# Substitutions in a minibinder against a Streptomyces DUF4279 domain-containing protein

Target, the DUF4279 domain-containing protein: MTLAIKKGDLDPGEITRRLNLQPSAVRLPGPDRWDPRGDTDGQWRLQCDERTTKVFSEQLDVILSAIEGQAQILGALKVEGCNVELAVSGYGDNDSQLSFSNSEMARVSRLGIPLTLTPSLSER

Starting binder, 67 residues: GKKYGAYGSRFKDDKGIEKLTIQPFEYESDSDITDEENEKIVNSAINEAWKKVLKSAKEKGLPVYFN

Backbone model:
Amino acid sequence: MTLAIKKGDLDPGEITRRLNLQPSAVRLPGPDRWDPRGDTDGQWRLQCDERTTKVFSEQLDVILSAIEGQAQILGALKVEGCNVELAVSGYGDNDSQLSFSNSEMARVSRLGIPLTLTPSLSER
Amino acid sequence: GKKYGAYGSRFKDDKGIEKLTIQPFEYESDSDITDEENEKIVNSAINEAWKKVLKSAKEKGLPVYFN
Repeated sequence: MTLAIKKGDLDPGEITRRLNLQPSAVRLPGPDRWDPRGDTDGQWRLQCDERTTKVFSEQLDVILSAIEGQAQILGALKVEGCNVELAVSGYGDNDSQLSFSNSEMARVSRLGIPLTLTPSLSER
Repeated sequence: GKKYGAYGSRFKDDKGIEKLTIQPFEYESDSDITDEENEKIVNSAINEAWKKVLKSAKEKGLPVYFN
């Protein structure tokens, strides 16, 4: 599970300073002559290490505990034109289910950032 | 008492991969359902939408995508 902050002209160092959080990964914005689309946004990512736990509730707790104190700054970043989301990926089969407790719904609600769920179809 | 809902949208990215966006929200309700019943209703709706996204991805045989 990853907090992803993206913008065309993002300064990842400024994001780190404002949130007072070290990212797991960054990408600088810039021209990419080798990409036919020519579009490289800046990115700032804070990742829960999925190799440590695959339990959805544990991943959510780890990342919310790190970022929920910064909800006001994250909201300001959205107003400034950043795309801000919690990116969730999981293995896709018909029996895969998500379970949100009322406590988890409250925490995400107060954070004001959507969860974006992408199916995973990679081999197990 | 306080109850929870979730706004949900299914959308496709520029590679045609269907994704689900969930935004939980809090509201005041006079309903007589328990907190546990409210939780179950919200999760059932989320999982119904998620199953549709998983079915779409399986039919396309698409690789793993991460934002």

The site comprised a target strand (Leu115 to Pro119), a loop containing Leu98 and Phe100, and a helix bearing Met105, Val108 and Ser109. The binder's second strand paired with the target strand through backbone hydrogen bonds, while its helix lay across the neighbouring hydrophobic side chains.

All structures and binding effects described here were computed, not measured.

## 1. p.Phe25Gln/p.Leu54Asn

In the starting design, the first running best, binder strand residue Phe25 grazed target Ser109, and helix residue Leu54 rested on target Pro119. With these substitutions applied, predicted binding went down. Gln25 still grazed Ser109, but Asn54 scarcely reached Pro119, suggesting that a polar amide covered the proline ring less well than leucine.

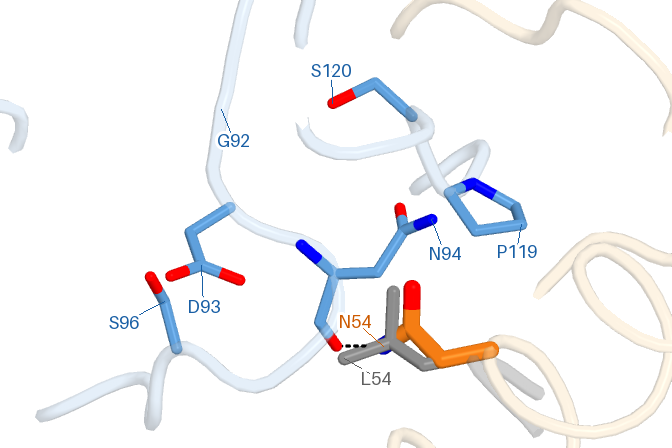
The p.Leu54Asn substitution (old side chain gray, new orange) with target residues in blue, including Asn94, Pro119 and Ser120. Each close-up shows one of several predicted models, with close polar atoms joined by dashes; a bond that most other predictions lack is treated as absent in the text.

## 2. p.Gln23Leu/p.Ile46Glu/p.Lys58Pro/p.Leu62Phe

Binder Ile46 packed against target Phe100. Gln23 lightly touched the target around Pro114, as did Lys58 and Leu62 near Leu121. This variant was predicted to bind far more weakly than the running best. No reliable binding arrangement emerged. A charge beside Phe100 and a proline in the binder helix were both plausible causes.

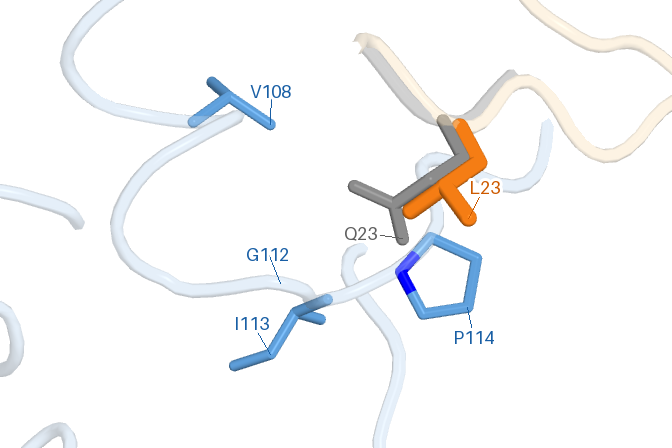
The p.Gln23Leu substitution with target Val108, Gly112, Ile113 and Pro114.

## 3. p.Asn43Met/p.Ala57Leu

On the binder helix, Asn43 contacted target Ser99 and hydrogen-bonded to the Phe100 backbone, while Ala57 sat against target Pro119 and Leu121. The computed direction of binding was downward. Met43 touched more of the target but lacked the hydrogen bond, Leu57 lost Leu121, and binder Ile46 lost Phe100. The added packing apparently did not offset these losses.

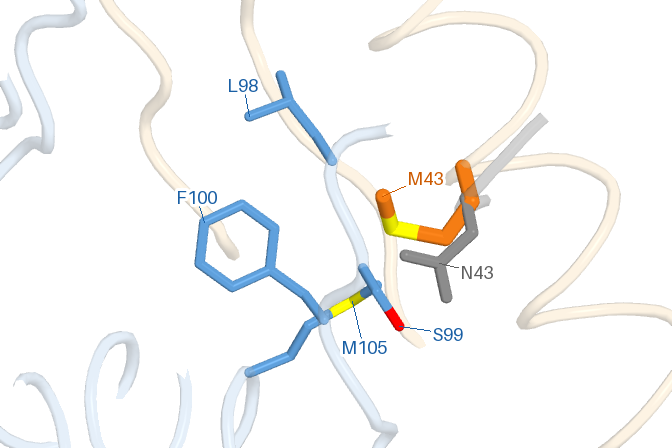
The p.Asn43Met substitution with target Leu98, Ser99, Phe100 and Met105.

## 4. p.Thr21Leu/p.Phe66Asn

Binder strand residue Thr21 lay against target Pro114, and loop residue Phe66 had no persistent contact. The variant did essentially nothing to modelled binding and was not retained. Leu21 kept the Pro114 contact and Asn66 only brushed target Asp93, consistent with a largely unaltered interface.

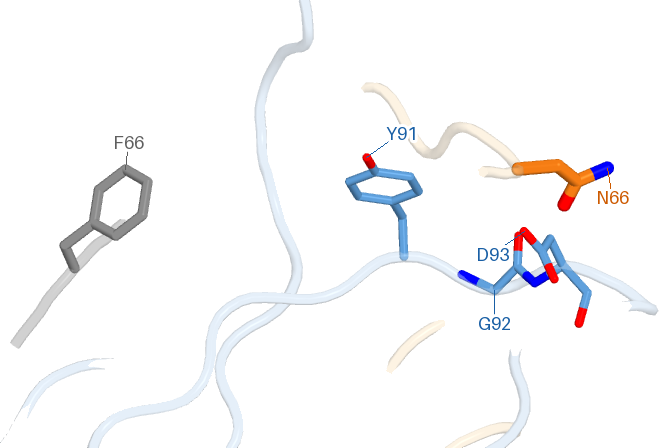
The p.Phe66Asn substitution with target Tyr91, Gly92 and Asp93, the old binder overlaid on the new pose.

## 5. p.Gly61Tyr/p.Tyr65Arg

In the binder's terminal loop, Gly61 skimmed target Leu121, while Tyr65 made no lasting contact. The substitutions left predicted affinity as it was and were set aside. Tyr61 packed against Leu121, though this peripheral contact seemed to add little, and Arg65 remained unengaged.

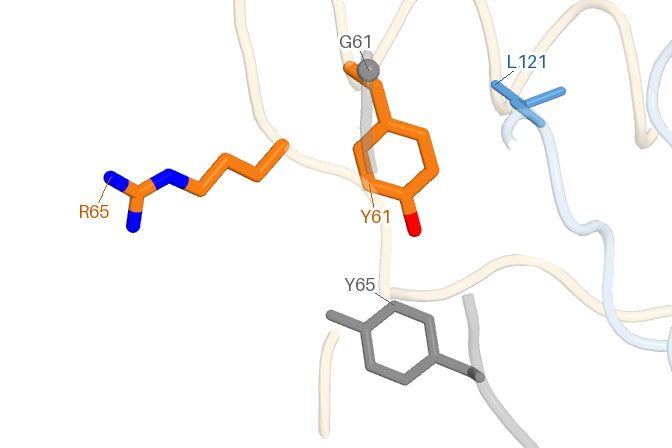
The p.Gly61Tyr/p.Tyr65Arg substitutions with target Leu121, the old binder overlaid on the new pose.

## 6. p.Glu18Ile/p.Asn67His

Binder strand residue Glu18 grazed target Pro119, and terminal Asn67 had no stable partner. The prediction was no gain and no loss, so the running best stood. Ile18 still only grazed Pro119. His67 reached target Ser89, but a chain end may be too mobile to anchor much.

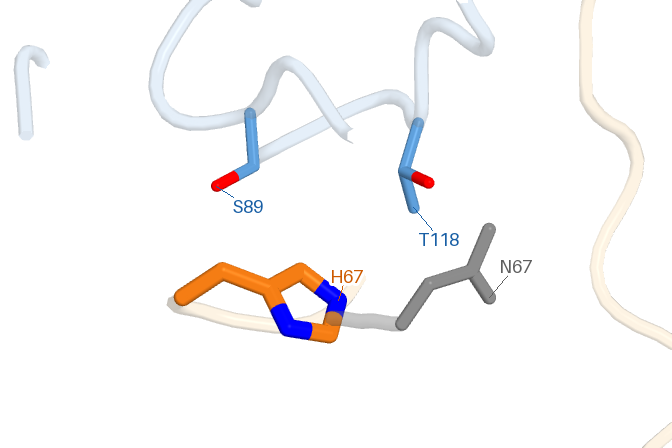
The p.Asn67His substitution with target Ser89 and Thr118, the old binder overlaid on the new pose.

## 7. p.Tyr4Ser/p.Ile17Trp/p.Glu18Leu/p.Asn47Met

On the binder strands, Tyr4 covered target Asn102, Met105 and Ala106, while Ile17 and, marginally, Glu18 met target Pro119. Binder helix residue Asn47 contacted target Gln97 and hydrogen-bonded to the Leu98 backbone. With these substitutions, expected binding fell.

The binder shifted, gaining some contacts and losing others. Ser4 hydrogen-bonded to Asn102 but left Ala106, Trp17 disengaged, Leu18 stayed marginal, and Met47 kept its packing without the hydrogen bond. Any of the losses could have contributed.

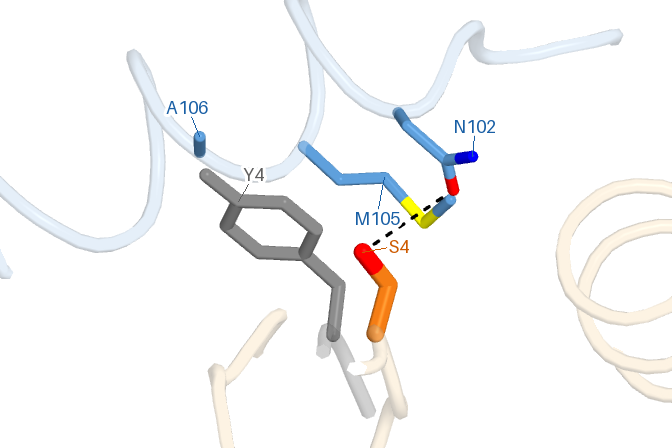
The p.Tyr4Ser substitution with target Asn102, Met105 and Ala106.

## 8. p.Arg10Pro/p.Ile22Val/p.Val64Pro/p.Asn67Arg

Of these binder residues, only Ile22 steadily engaged the target, touching Phe100 and Leu117 and pairing with the Leu115 backbone. The variant was predicted to bind about as strongly as the running best, which was kept. In a shifted pose, Val22 lost Phe100 but preserved Leu117 and the strand pairing, which perhaps sufficed. Neither proline engaged, and Arg67 brushed target Ser122 and Arg124.

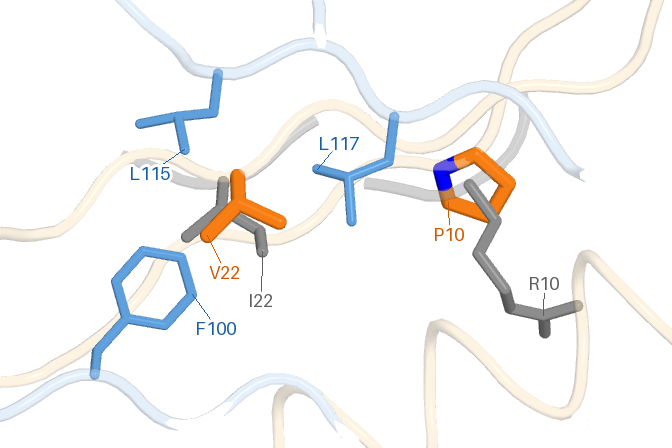
The p.Arg10Pro/p.Ile22Val substitutions with target Phe100, Leu115 and Leu117.

## 9. p.Pro24Phe/p.Val64Ser

Pro24, on the binder's second strand, rested on target Met105 and Val108, whereas loop residue Val64 had no regular contact. Computed binding moved upward, and this variant became the running best.

Phe24 kept proline's partners and added target Phe100, Ser109 and Leu115. Its ring probably filled a hydrophobic pocket between the target's helix and strand. Ser64 made no steady contact, so Phe24 was the likelier cause, although it was not tested alone.

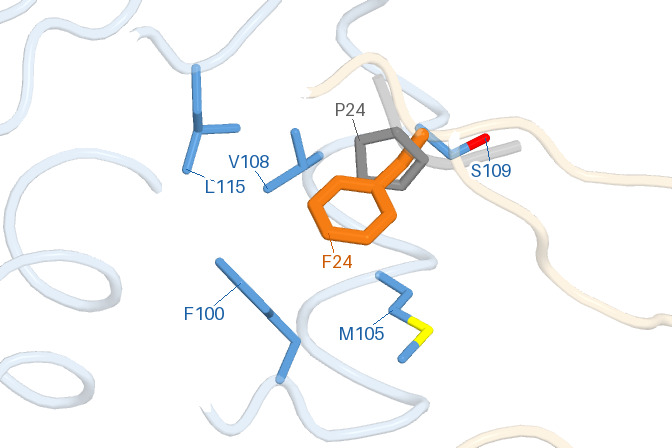
The p.Pro24Phe substitution with target Phe100, Met105, Val108, Ser109 and Leu115.

## 10. p.Thr21Ser/p.Gln23Glu

Binder Thr21 packed against target Pro114, and Gln23 skimmed target Gly112 to Pro114. The effect on predicted binding was negligible, and neither substitution was kept. Ser21 loosened from Pro114 while Glu23 settled onto it, possibly an even exchange. Elsewhere, binder Ser64 gained target Ser120, and binder Leu20 stopped packing against target Leu117.

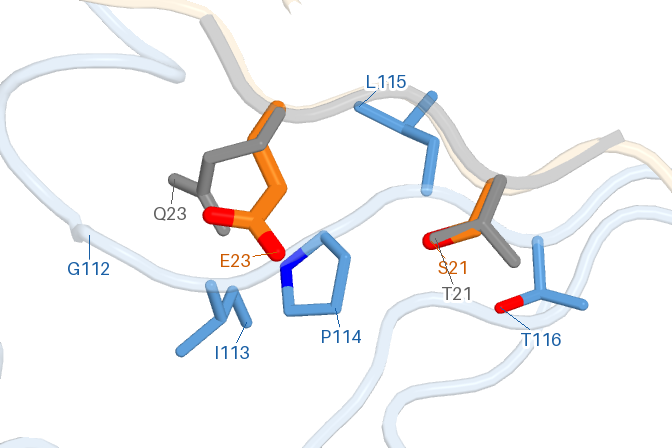
The p.Thr21Ser/p.Gln23Glu substitutions with target Gly112 to Thr116.

## 11. p.Lys58Arg/p.Ser64Thr

Binder helix residue Lys58 brushed target Asn94 and Leu121, and Ser64 lacked a consistent partner. Modelled affinity stayed about level, leaving the running best in place. Arg58 disengaged and Thr64 met Leu121, again suggesting little benefit from extra packing there.

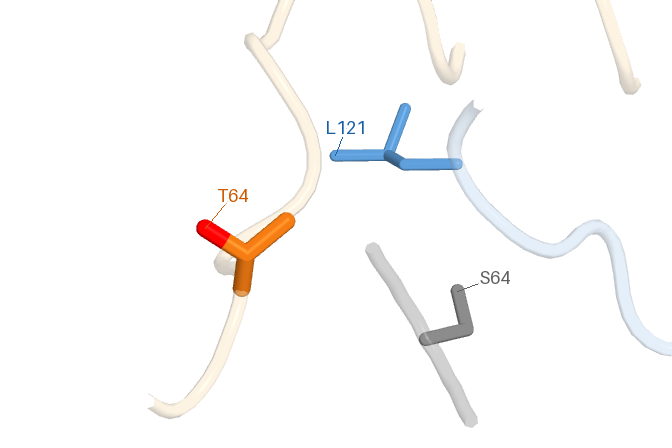
The p.Ser64Thr substitution with target Leu121, the old binder overlaid on the new pose.

## 12. p.Gln23Ile/p.Glu39Gln

Binder Gln23 lay loosely by target Pro114, while helix residue Glu39 contacted target Ser101 and Asn102, hydrogen-bonding to the latter's backbone. With neither gain nor loss predicted, the variant was set aside. Ile23 packed against Pro114, and binder Thr21 hydrogen-bonded to target Thr116. Gln39 reached target Phe100 and Met105 and kept the backbone bond, which evidently required no charge.

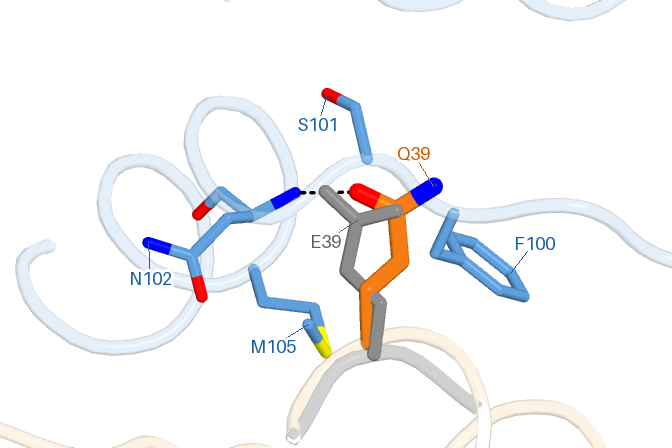
The p.Glu39Gln substitution with target Phe100, Ser101, Asn102 and Met105.

## 13. p.Thr21Met/p.Glu39Gln/p.Leu62Ile/p.Ser64Leu

Binder Thr21 touched target Pro114, Glu39 bonded to target Asn102, Leu62 grazed target Leu121, and Ser64 was unengaged. When these substitutions were applied, predicted binding stayed flat, and none was carried forward. Met21 and Gln39 preserved those interactions, which may explain the tolerance. Ile62 and Leu64 had no lasting contacts, and binder Tyr4 lost Asn102.

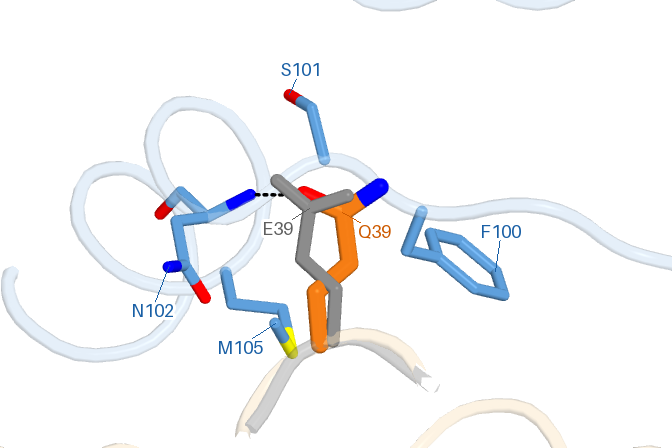
The p.Glu39Gln substitution beside target Phe100 to Asn102 and Met105.

## 14. p.Phe24Asn/p.Lys58Ile

Binder Phe24 occupied the pocket around target Phe100, Met105 and Leu115, while Lys58 skimmed target Asn94 and Leu121. This variant was expected to bind more weakly than the running best. Neither new residue held a target contact, although the backbone of binder Phe25 gained a hydrogen bond to target Ser109. Emptying the hydrophobic pocket was the most likely cost.

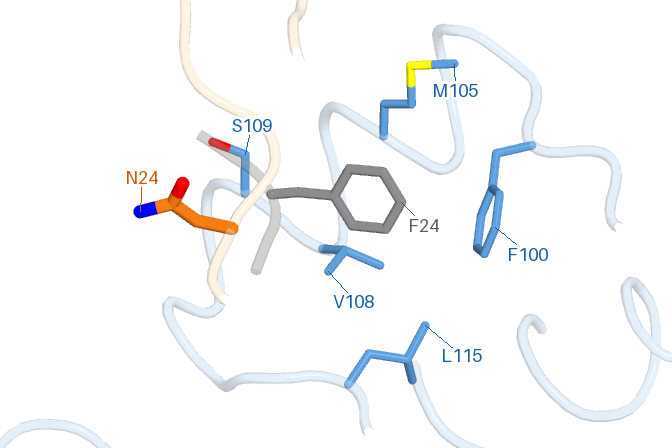
The p.Phe24Asn substitution with target Phe100, Met105, Val108, Ser109 and Leu115.

## 15. p.Gly8Leu/p.Phe25Tyr/p.Glu48Lys/p.Ala49Gln

Binder Phe25 grazed target Ser109. Gly8, in the binder's first strand, and Glu48 and Ala49, in its helix, made no persistent contact. The predicted direction was upward, making this the running best.

The contacts did not explain the gain: Tyr25 still grazed Ser109, the others remained unengaged, and binder Leu20 lost its packing against target Leu117. Replacing a flexible strand glycine might have steadied the fold, but no substitution was isolated.

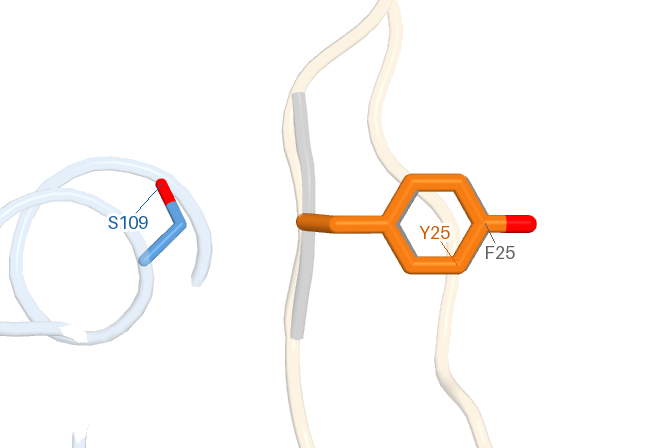
The p.Phe25Tyr substitution with target Ser109.

## 16. p.Lys19Glu/p.Phe24Arg/p.Glu36Gln/p.Asn47Asp

Binder Lys19 lay across target Thr116 and Thr118, Phe24 filled the pocket, Asn47 engaged target Gln97 and Leu98, and Glu36 had no stable contact. The variant greatly reduced predicted binding.

Arg24 lay along the target helix, abandoning Phe100, Val108 and Leu115. Asp47 kept only its hydrogen bond to the Leu98 backbone, Glu19 added one to Thr118, and Gln36 stayed unengaged. Binder Tyr4 and Phe11 also lost packing. A charged side chain probably suited the pocket poorly, though the other substitutions may have contributed.

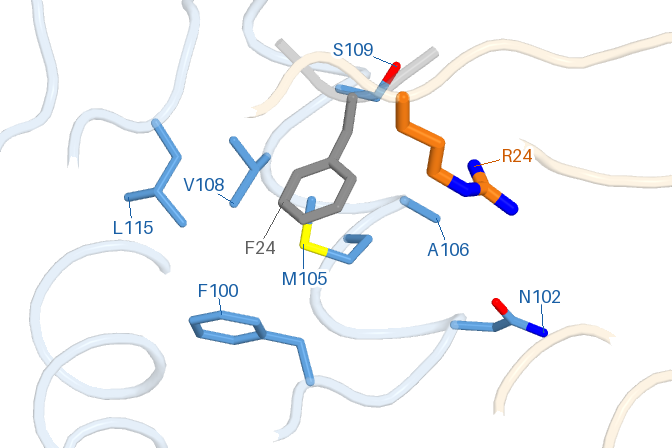
The p.Phe24Arg substitution with target residues including Phe100, Met105, Ala106 and Ser109.

## Final design and target preferences

The overall best was variant 15, which also carried the substitutions of variant 9: GKKYGAYLSRFKDDKGIEKLTIQFYEYESDSDITDEENEKIVNSAINKQWKKVLKSAKEKGLPSYFN

It was predicted to bind far better than the start, with a confidently modelled interface.

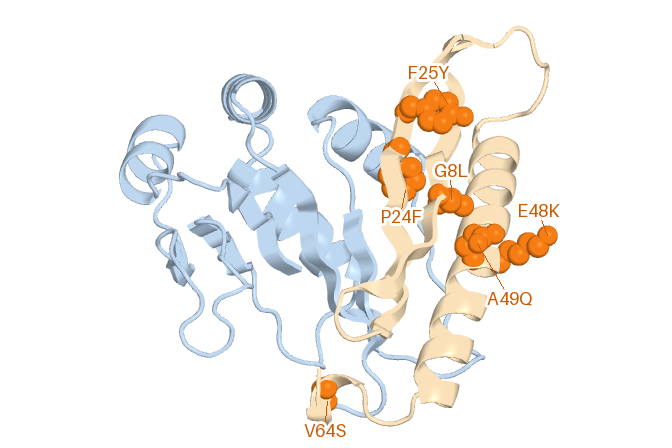
The final complex, with the target pale blue, the binder pale orange and side chains differing from the start as orange spheres.

The predictions favored a binder strand paired through positions 20 and 22 with target Leu117 and Leu115, and a large hydrophobic side chain, here phenylalanine, at position 24. Nonpolar packing surrounded this core: binder Tyr4 and Val42 on target Met105, binder Ile46 and Trp50 on target Leu98, and binder Ile17, Val53 and the small Ala57 on target Pro119.

Along the target loop, they favored side chains able to hydrogen-bond to backbone: asparagine at binder positions 43 and 47, and glutamate or glutamine at 39. Binder positions 21 and 23 and the terminal loop tolerated several substitutions, while Leu8, Tyr25, Lys48 and Gln49 were supported only as a group.

Because every variant combined substitutions, the cautions remained inferences. The predictions argued against polar or charged residues at binder positions 24, 46 and 54, methionine in place of either hydrogen-bonding asparagine, and proline within the helix.